# Binder substitutions at a loop of a Saprospiraceae DUF2147 protein

Target, a DUF2147 domain-containing protein from a Saprospiraceae bacterium: MRALLIMIFATGALQLSGQSPIGVWKSIDDTDGKAKSHIEIFEQNGKLHGKVIKLLANADITHCHKCKDDRKGKSLVDMIIIKDMKSTDDAWDHGLILDPAKGKEYKCKISLKDENTLNVRGYIGQPIFGRTQHWYRVTDSE

Starting minibinder, 81 residues: QEDVDEEALKKYSPEELDKAFRDFLRDAGLEDSEENVEELLRLFPNAAEFYRFFDDFFQRTGGDFSPEDFREELRKYGESQ

Co-folded model of the target and the binder:
């Protein structure tokens, strides 16, 4: 039996793509509707984090001058702005998101609205006390 | 925000409401003392009422407010009752 005749197994695995927040996302500011950056969401030690990998033309700032921790004055490119997201039933929650323009962190919840749309919610106390942005998945052709 | 289910917020048990207020106070940089929790419980009979008050404040400030800013807003709300 030649392995070339078993190419069917490769197609089955491909149907599972796009069901995770992991990947590159275009961040959209909910106050002005403009794209600001590309954020790479990645997993480390069972938790999700988010790193700014690119600033777009409408980015408001390039450095976190208002940050109050070790990120103060640092370039936003390569900065971790989402950290310690823990898996829950249909979402990732209990992490932190930084607003670099204000230097303020909020509790964060993220979930897929669909394969290519991410709900990113920054909140205080309970998830209902906050604001949601919608980020859009960036594909390799972008 | 059309995503908020106010009917679910009205159904918070007293224990859930107490926890939600304590979680909020800590995250906002306020003490979760019995005094502060009791003031919130007095002003907001359920979580939906607090949500409406806070959502308006959060949107106006863009989430950029101090504990003192929140206390002042709460004081104004209490006086308007």
């Amino acid at each position: 039996m030649r392995a070339l005749l078993i190419m069917i197994f490769a197609t089955g695995a491909l149907q599972l793509s796009g069901q995770s927040p992991i990947g590159v996302w275009k961040s959209i500011d909910d106050t002005d509707g403009k794209a600001k950056s590309h954020i790479e969401i990645f997993e480390q030690n069972g938790k999700l984090h988010g790193k700014v990998i690119k600033l777009l033309a409408n980015a408001d700032i390039t450095h976190c001058h208002k940050c109050k921790d070790d990120r103060k004055g640092k370039s936003l490119v390569d900065m971790i702005i989402i950290k310690d997201m823990k898996s829950t039933d249909d979402a990732w929650d209990h992490g932190l998101i930084l607003d670099p323009a204000k230097g303020k962190e909020y509790k964060c919840k993220i979930s897929l609205k669909d394969e290519n749309t991410l709900n990113v919610r920054g909140y205080i106390g309970q998830p209902i006390f906050g604001r949601t942005q919608h980020w859009y998945r960036v594909t390799d052709s972008e | 925000q059309e995503d908020v289910d106010e009917e679910a917020l009205k159904k918070y048990s007293p224990e859930e409401l107490d926890k939600a207020f304590r979680d909020f106070l800590r995250d906002a940089g306020l003490e979760d003392s019995e005094e502060n929790v009791e003031e919130l419980l007095r002003l907001f009979p359920n979580a939906a009422e607090f949500y409406r008050f806070f959502d308006d404040f959060f949107q106006r400030t863009g989430g950029d407010f101090s504990p003192e800013d929140f206390r002042e807003e709460l004081r104004k709300y209490g006086e308007s009752q």

The site centers on a target loop running from Ile124 to Phe129, with hydrophobic side chains at Ile124, Ile128 and Phe129. Around it lie Tyr106 and the basic Lys102, Lys104, Lys107, Arg121 and Arg131. The binder approaches mainly with helices 2 and 4 and the loop after helix 4. Throughout, residues numbered above 100 are the target's and the rest are the binder's.

All structures and outcomes here are predictions, with no measured affinity behind them. Each design is built on and compared with the reference, the best design so far.

## Helices 2 and 4 and the adjoining loop

Design 1 combines E49S, F58Y and F65Y and is inferior by the score. It yields no reliable pose. In the starting binder, Phe58 on helix 4 lies against Tyr106, Ile124, Gly130 and Arg131, while Phe65 in the following loop touches Ile124. Added hydroxyls may fit poorly here, though losing Glu49, which has no steady contact, could also matter.

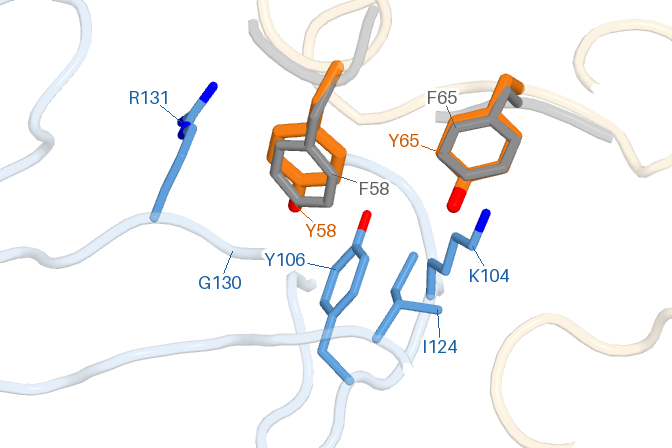
F58Y and F65Y on the reference pose near Lys104, Tyr106, Ile124 and Arg131, with old side chains gray, new ones orange and target residues blue. These views use one predicted model apiece and draw its polar contacts as dashes; the text follows the consensus of the predictions, so the two can differ.

Design 2, with A20M and G62Q, comes out ahead in the prediction. On helix 2, Met20 keeps alanine's contact with Gln126 and also reaches Phe129, a suitable partner for a flexible nonpolar chain. Gln62 retains the backbone hydrogen bond to Lys102 and adds contact with Arg131. Elsewhere, Gln59 gains a hydrogen bond to the Gly130 backbone, and Asp23 loses one to Gln126. Both substitutions enter the reference, with their separate contributions unknown.

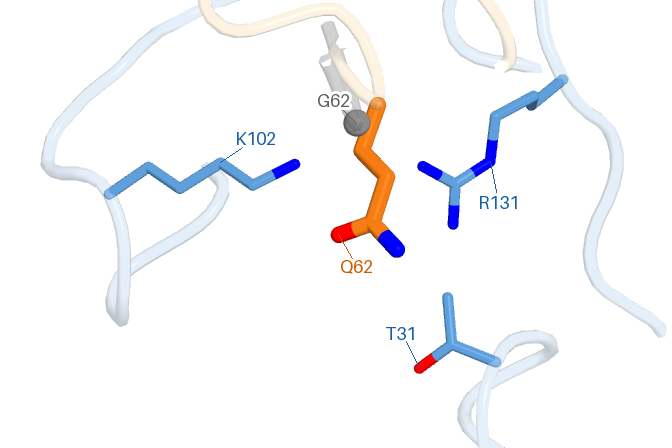
G62Q beside target Lys102 and Arg131.

Design 3 carries E2Y, D27A and F54D and is predicted to weaken binding greatly. Its placement is uncertain. Alanine cannot replace the salt bridge from Asp27 to Lys107 or its hydrogen bond to the Gly125 backbone, and Asp54 puts a charge where a ring met Phe129. Either seems a likelier cause than replacing Glu2, which lacks steady contact.

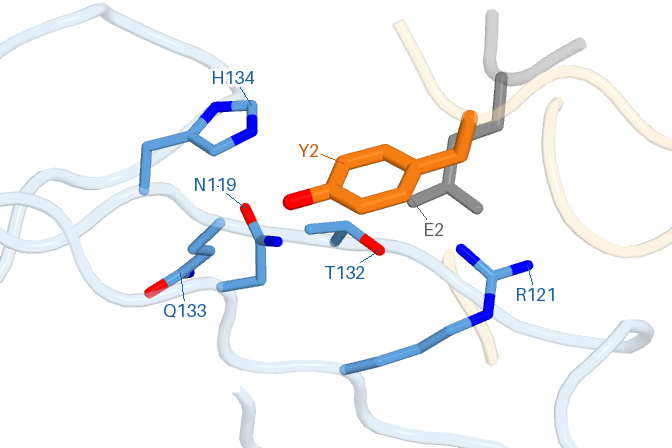
E2Y on the reference pose near target Asn119, Arg121 and Thr132.

With K19R and M20Q, design 4 falls far behind in the prediction. Position 19 stays clear of the target, while Gln20 keeps Gln126 but loses Phe129. A polar amide probably covers that ring less well than methionine does.

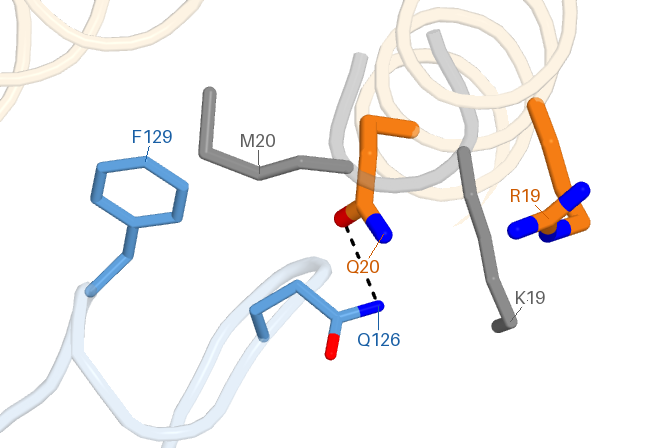
M20Q and K19R with target Gln126 and Phe129.

A28V and F58Y make design 5 inferior by the score. Val28 on helix 2 only grazes Ile124, as alanine does, and Tyr58 keeps phenylalanine's contacts. Phe54 gains Ile124, but Gln59 loses its bond to Gly130. Tyr58 has now appeared in two setbacks, though never alone.

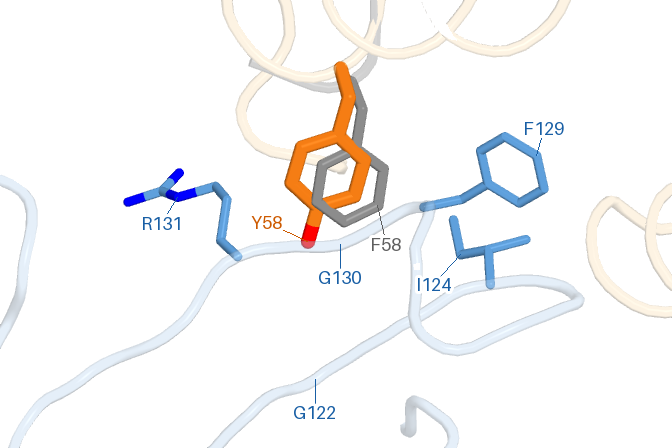
F58Y among target Ile124, Phe129, Gly130 and Arg131.

Design 6 pairs D23N with D27W, and predicted binding weakens sharply. No dependable pose emerges. Asn23 is a modest change beside Gly125, but Trp27 puts a bulky ring in place of the carboxylate that engages Lys107 and the Gly125 backbone. Losing that polar anchor is a plausible cause.

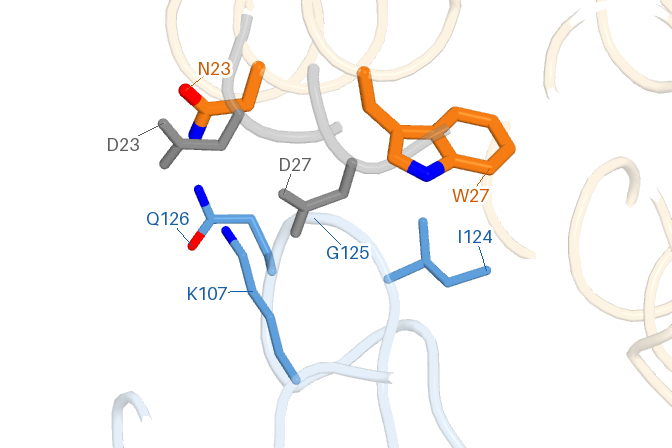
D27W and D23N with target Lys107, Ile124, Gly125 and Gln126.

## Around Ile124, Ile128 and Phe129

Design 7 introduces L9Q and F50W and is far inferior by the score. On helix 1, Gln9 gives up leucine's hydrophobic contact with Ile128. Trp50 on helix 4 still meets Phe129, but the bond from Gln59 to Gly130 disappears. Reduced nonpolar cover, crowding by the larger ring, or both could be responsible.

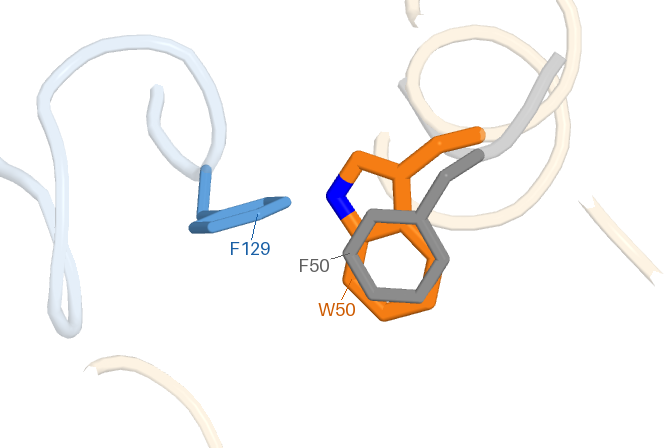
F50W beside target Phe129, with the old binder overlaid on the new pose.

Design 8, carrying F24D and Y51F, comes out far behind in the prediction. The model cannot place it reliably. Phe51 removes only a hydroxyl from the ring that meets Ile128 and Phe129. Asp24 is the harsher change and the likelier liability, bringing charge to a position that rests on Ile124.

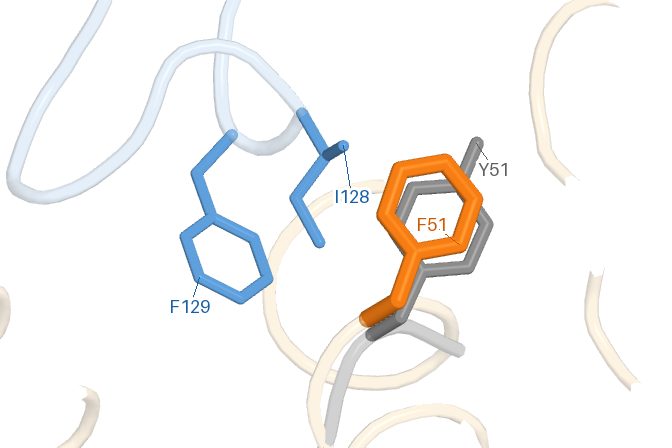
Y51F on the reference pose with target Ile128 and Phe129.

The substitutions A28F, Q59R and F65Q in design 9 are predicted to weaken binding. Phe28 makes fuller contact with Ile124, but Gln65 only brushes that residue and Lys104. Arg59 loses both Gly130 and Arg131, perhaps through repulsion between the arginines. Phe58 also loses Ile124 and Gly130, and Asp64 loses Lys102, so the losses appear to outweigh the gain.

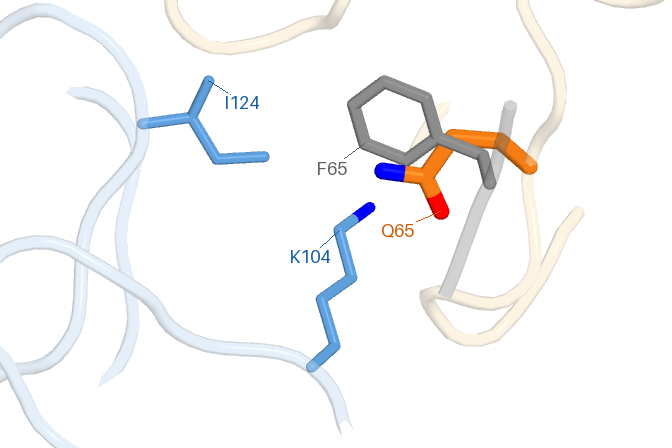
F65Q with target Lys104 and Ile124.

Design 10 makes K19V and M20F and is inferior by the score. Val19 has no steady contact, and Phe20 keeps both Gln126 and Phe129. Glu2 even gains Arg121, and Phe58 gains Phe129. These contacts do not explain the decline; valine's low helix propensity might contribute.

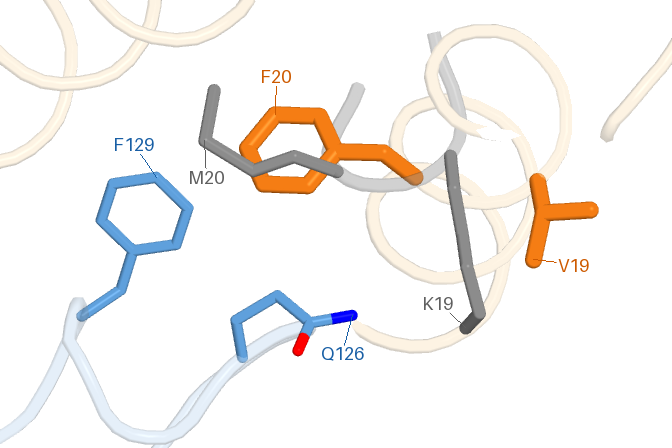
M20F and K19V with target Gln126 and Phe129.

For design 11, F50L and D64K bring a large predicted loss in binding. The pose is unresolved. Leu50 offers Phe129 a smaller partner, and Lys64 replaces an acid next to Lys102 with a like charge. Poorer packing and repulsion are both plausible.

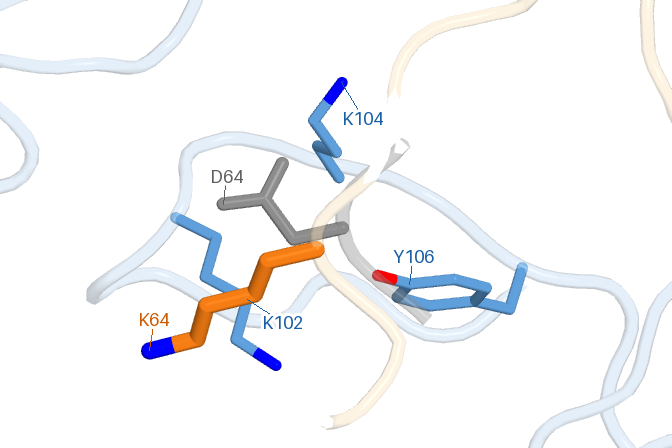
D64K on the reference pose near target Lys102, Lys104 and Tyr106.

## The binder's N-terminus and the central helices

Design 12 combines E2F, F24V and N46D and is predicted to strengthen binding greatly. Phe2 lays a ring against Arg121, Pro127 and Ile128, where glutamate has no steady contact. Val24 touches Phe129 in place of Ile124, while loop residue 46 stays off the target. Phe54 gains Ile124, Phe58 gains Phe129, and Asp23 recovers its hydrogen bond to Gln126. The smaller valine may let the helices settle around the target loop, though its effect is not isolated. All three substitutions join the reference.

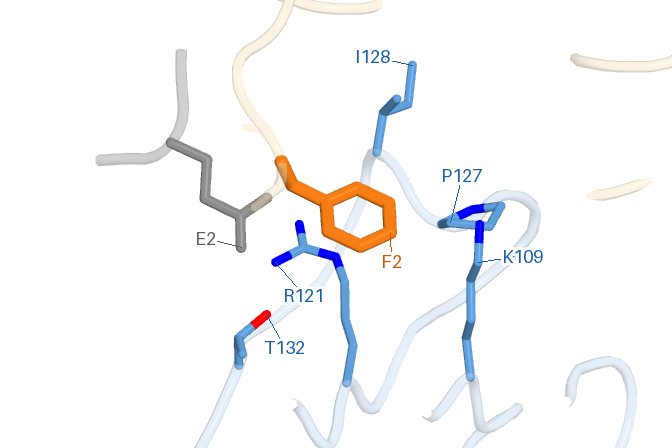
E2F with target Arg121, Pro127 and Ile128, the old binder overlaid on the new pose.

Design 13, with D27M, Y51M and D55Y, is far inferior by the score. It has no trustworthy pose. Met27 cannot form the salt bridge to Lys107, Met51 removes a ring from Ile128 and Phe129, and Tyr55 adds bulk where aspartate just skims that pair. Every replacement of Asp27 so far accompanies a large loss, always alongside other changes.

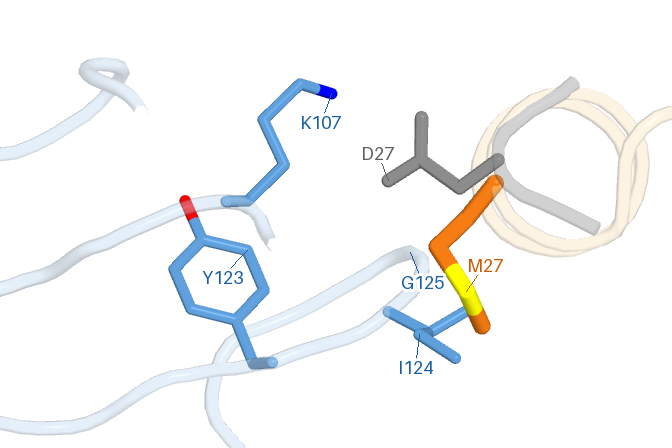
D27M on the reference pose with target Lys107, Ile124 and Gly125.

F2E and S33N leave design 14 about level in the prediction. Glu2 abandons the phenylalanine's contacts and only grazes Thr132, while Val4 and Leu9 lose Ile128. Position 33, in a loop, has no steady contact either way. This suggests that Phe2 is dispensable and that design 12 owes more to Val24 or Asp46. The reference keeps Phe2 and Ser33.

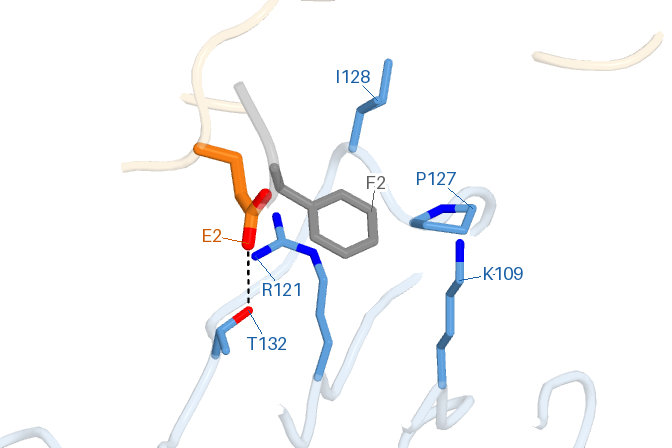
F2E near target Arg121, Pro127, Ile128 and Thr132.

## Helix 4 and the loop beyond it

Design 15 carries F50L, F54N and F65Y and lands far behind in the prediction. The binder adopts a different pose. Leu50 still reaches Phe129, but Asn54 makes only marginal contact with Ile124 and Phe129. Tyr65 loses both Ile124 and the backbone hydrogen bond to Lys104. As with Asp54, a small polar side chain seems poorly matched to this hydrophobic surface.

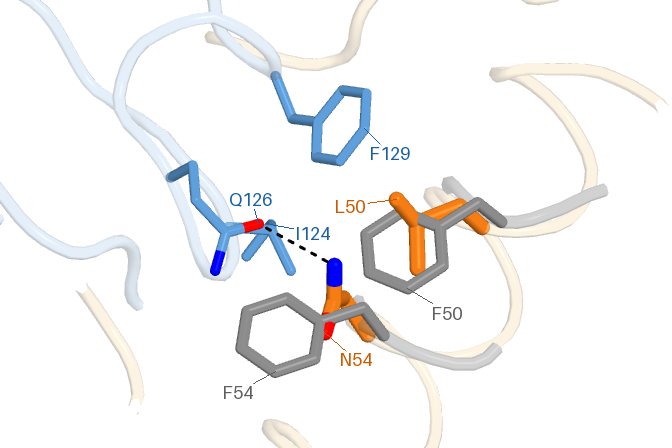
F54N and F50L with target Ile124, Gln126 and Phe129, the old binder overlaid on the new pose.

Design 16, with F54L and F58I, is essentially unchanged by the score. Leu54 keeps Phe129 but loses Ile124, and Ile58 preserves contact with Ile124, Phe129, Gly130 and Arg131. Sizeable aliphatic side chains apparently serve here about as well as rings. The reference retains both phenylalanines.

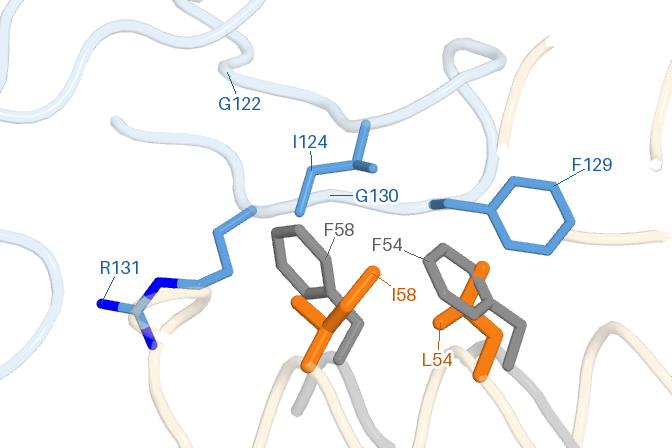
F58I and F54L among target Ile124, Phe129, Gly130 and Arg131.

In design 17, M20L, F58A and D64E are predicted to weaken binding. Leu20 and Glu64 keep their predecessors' partners, whereas Ala58 no longer reaches the target. Leu9 also loses Ile128, and Phe65 loses its backbone bond to Lys104. Set beside the tolerated isoleucine, this suggests that position 58 needs nonpolar bulk.

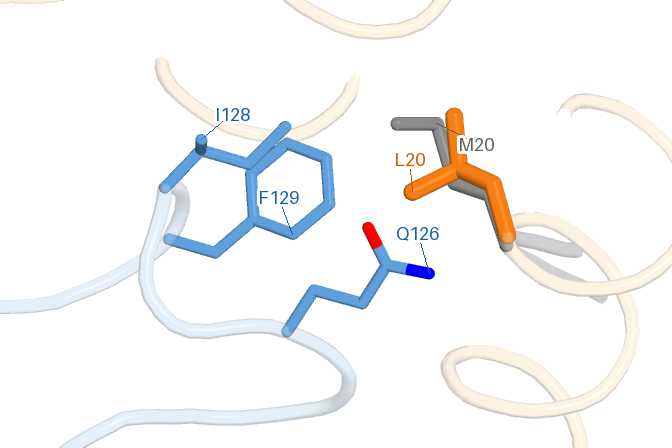
M20L with target Gln126, Ile128 and Phe129.

Design 18 brings together F2M, Q59M and G63E and comes out behind in the prediction. Met2 preserves the contacts of Phe2, but Met59 loses the hydrogen bond to Gly130. Glu63 forms salt bridges with Lys102 and Arg131 and lies against Tyr106 and Arg131. It keeps glycine's backbone bond to Tyr106 but not the one to Lys104. Val4 loses Ile128, and Phe58 loses Arg131. The new charge pairs, probably exposed to solvent, do not appear to repay these losses.

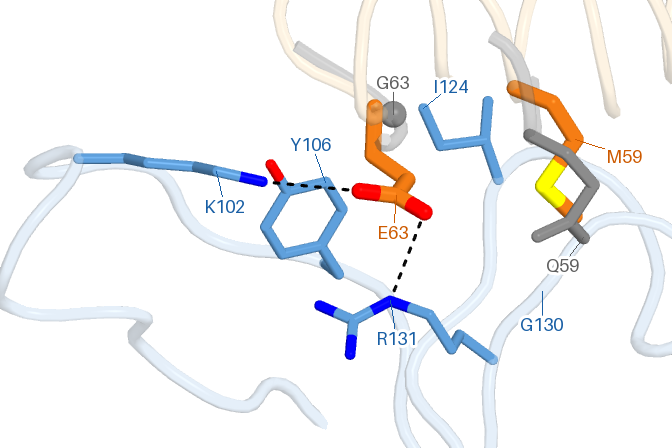
G63E and Q59M with target Lys102, Tyr106, Gly130 and Arg131.

## The complete interface

Design 12 is the best overall, carrying E2F, A20M, F24V, N46D and G62Q. It is far superior to the start by the score, and its interface is modelled with confidence.

Final sequence: QFDVDEEALKKYSPEELDKMFRDVLRDAGLEDSEENVEELLRLFPDAAEFYRFFDDFFQRTQGDFSPEDFREELRKYGESQ

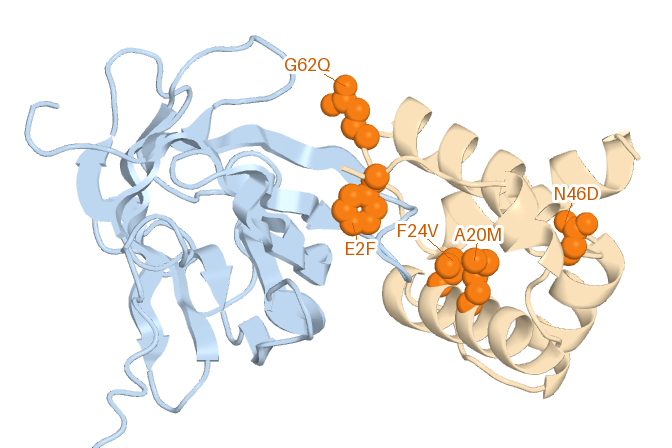
The final complex, with the target pale blue, the binder pale orange and side chains that differ from the start as orange spheres.

The predictions favor a hydrophobic cradle for target Ile124, Ile128 and Phe129, built from binder Leu9, Met20, Val24, Phe50, Tyr51, Phe54, Phe58 and Phe65. Methionine is the preferred residue tried at 20, and compact valine suits 24. Positions 54 and 58 accept leucine and isoleucine together, while Phe2 appears optional.

Around that cradle, they favor Asp27 for Lys107 and the Gly125 backbone, Asp23 for Gln126, and Gln59 for the Gly130 backbone. The loop from Gln62 to Phe65 supplies backbone hydrogen bonds to Lys102, Lys104 and Tyr106, and is best left with Gly63 and an acid at 64.

The predictions discourage removing the charge at 27, placing polar residues in the cradle, shrinking 58 to alanine, using tyrosine at 58 or 65, and adding positive charge at 59 or 64. Because the substitutions come in groups, these preferences are inferences, and extra contacts alone do not ensure better predicted binding.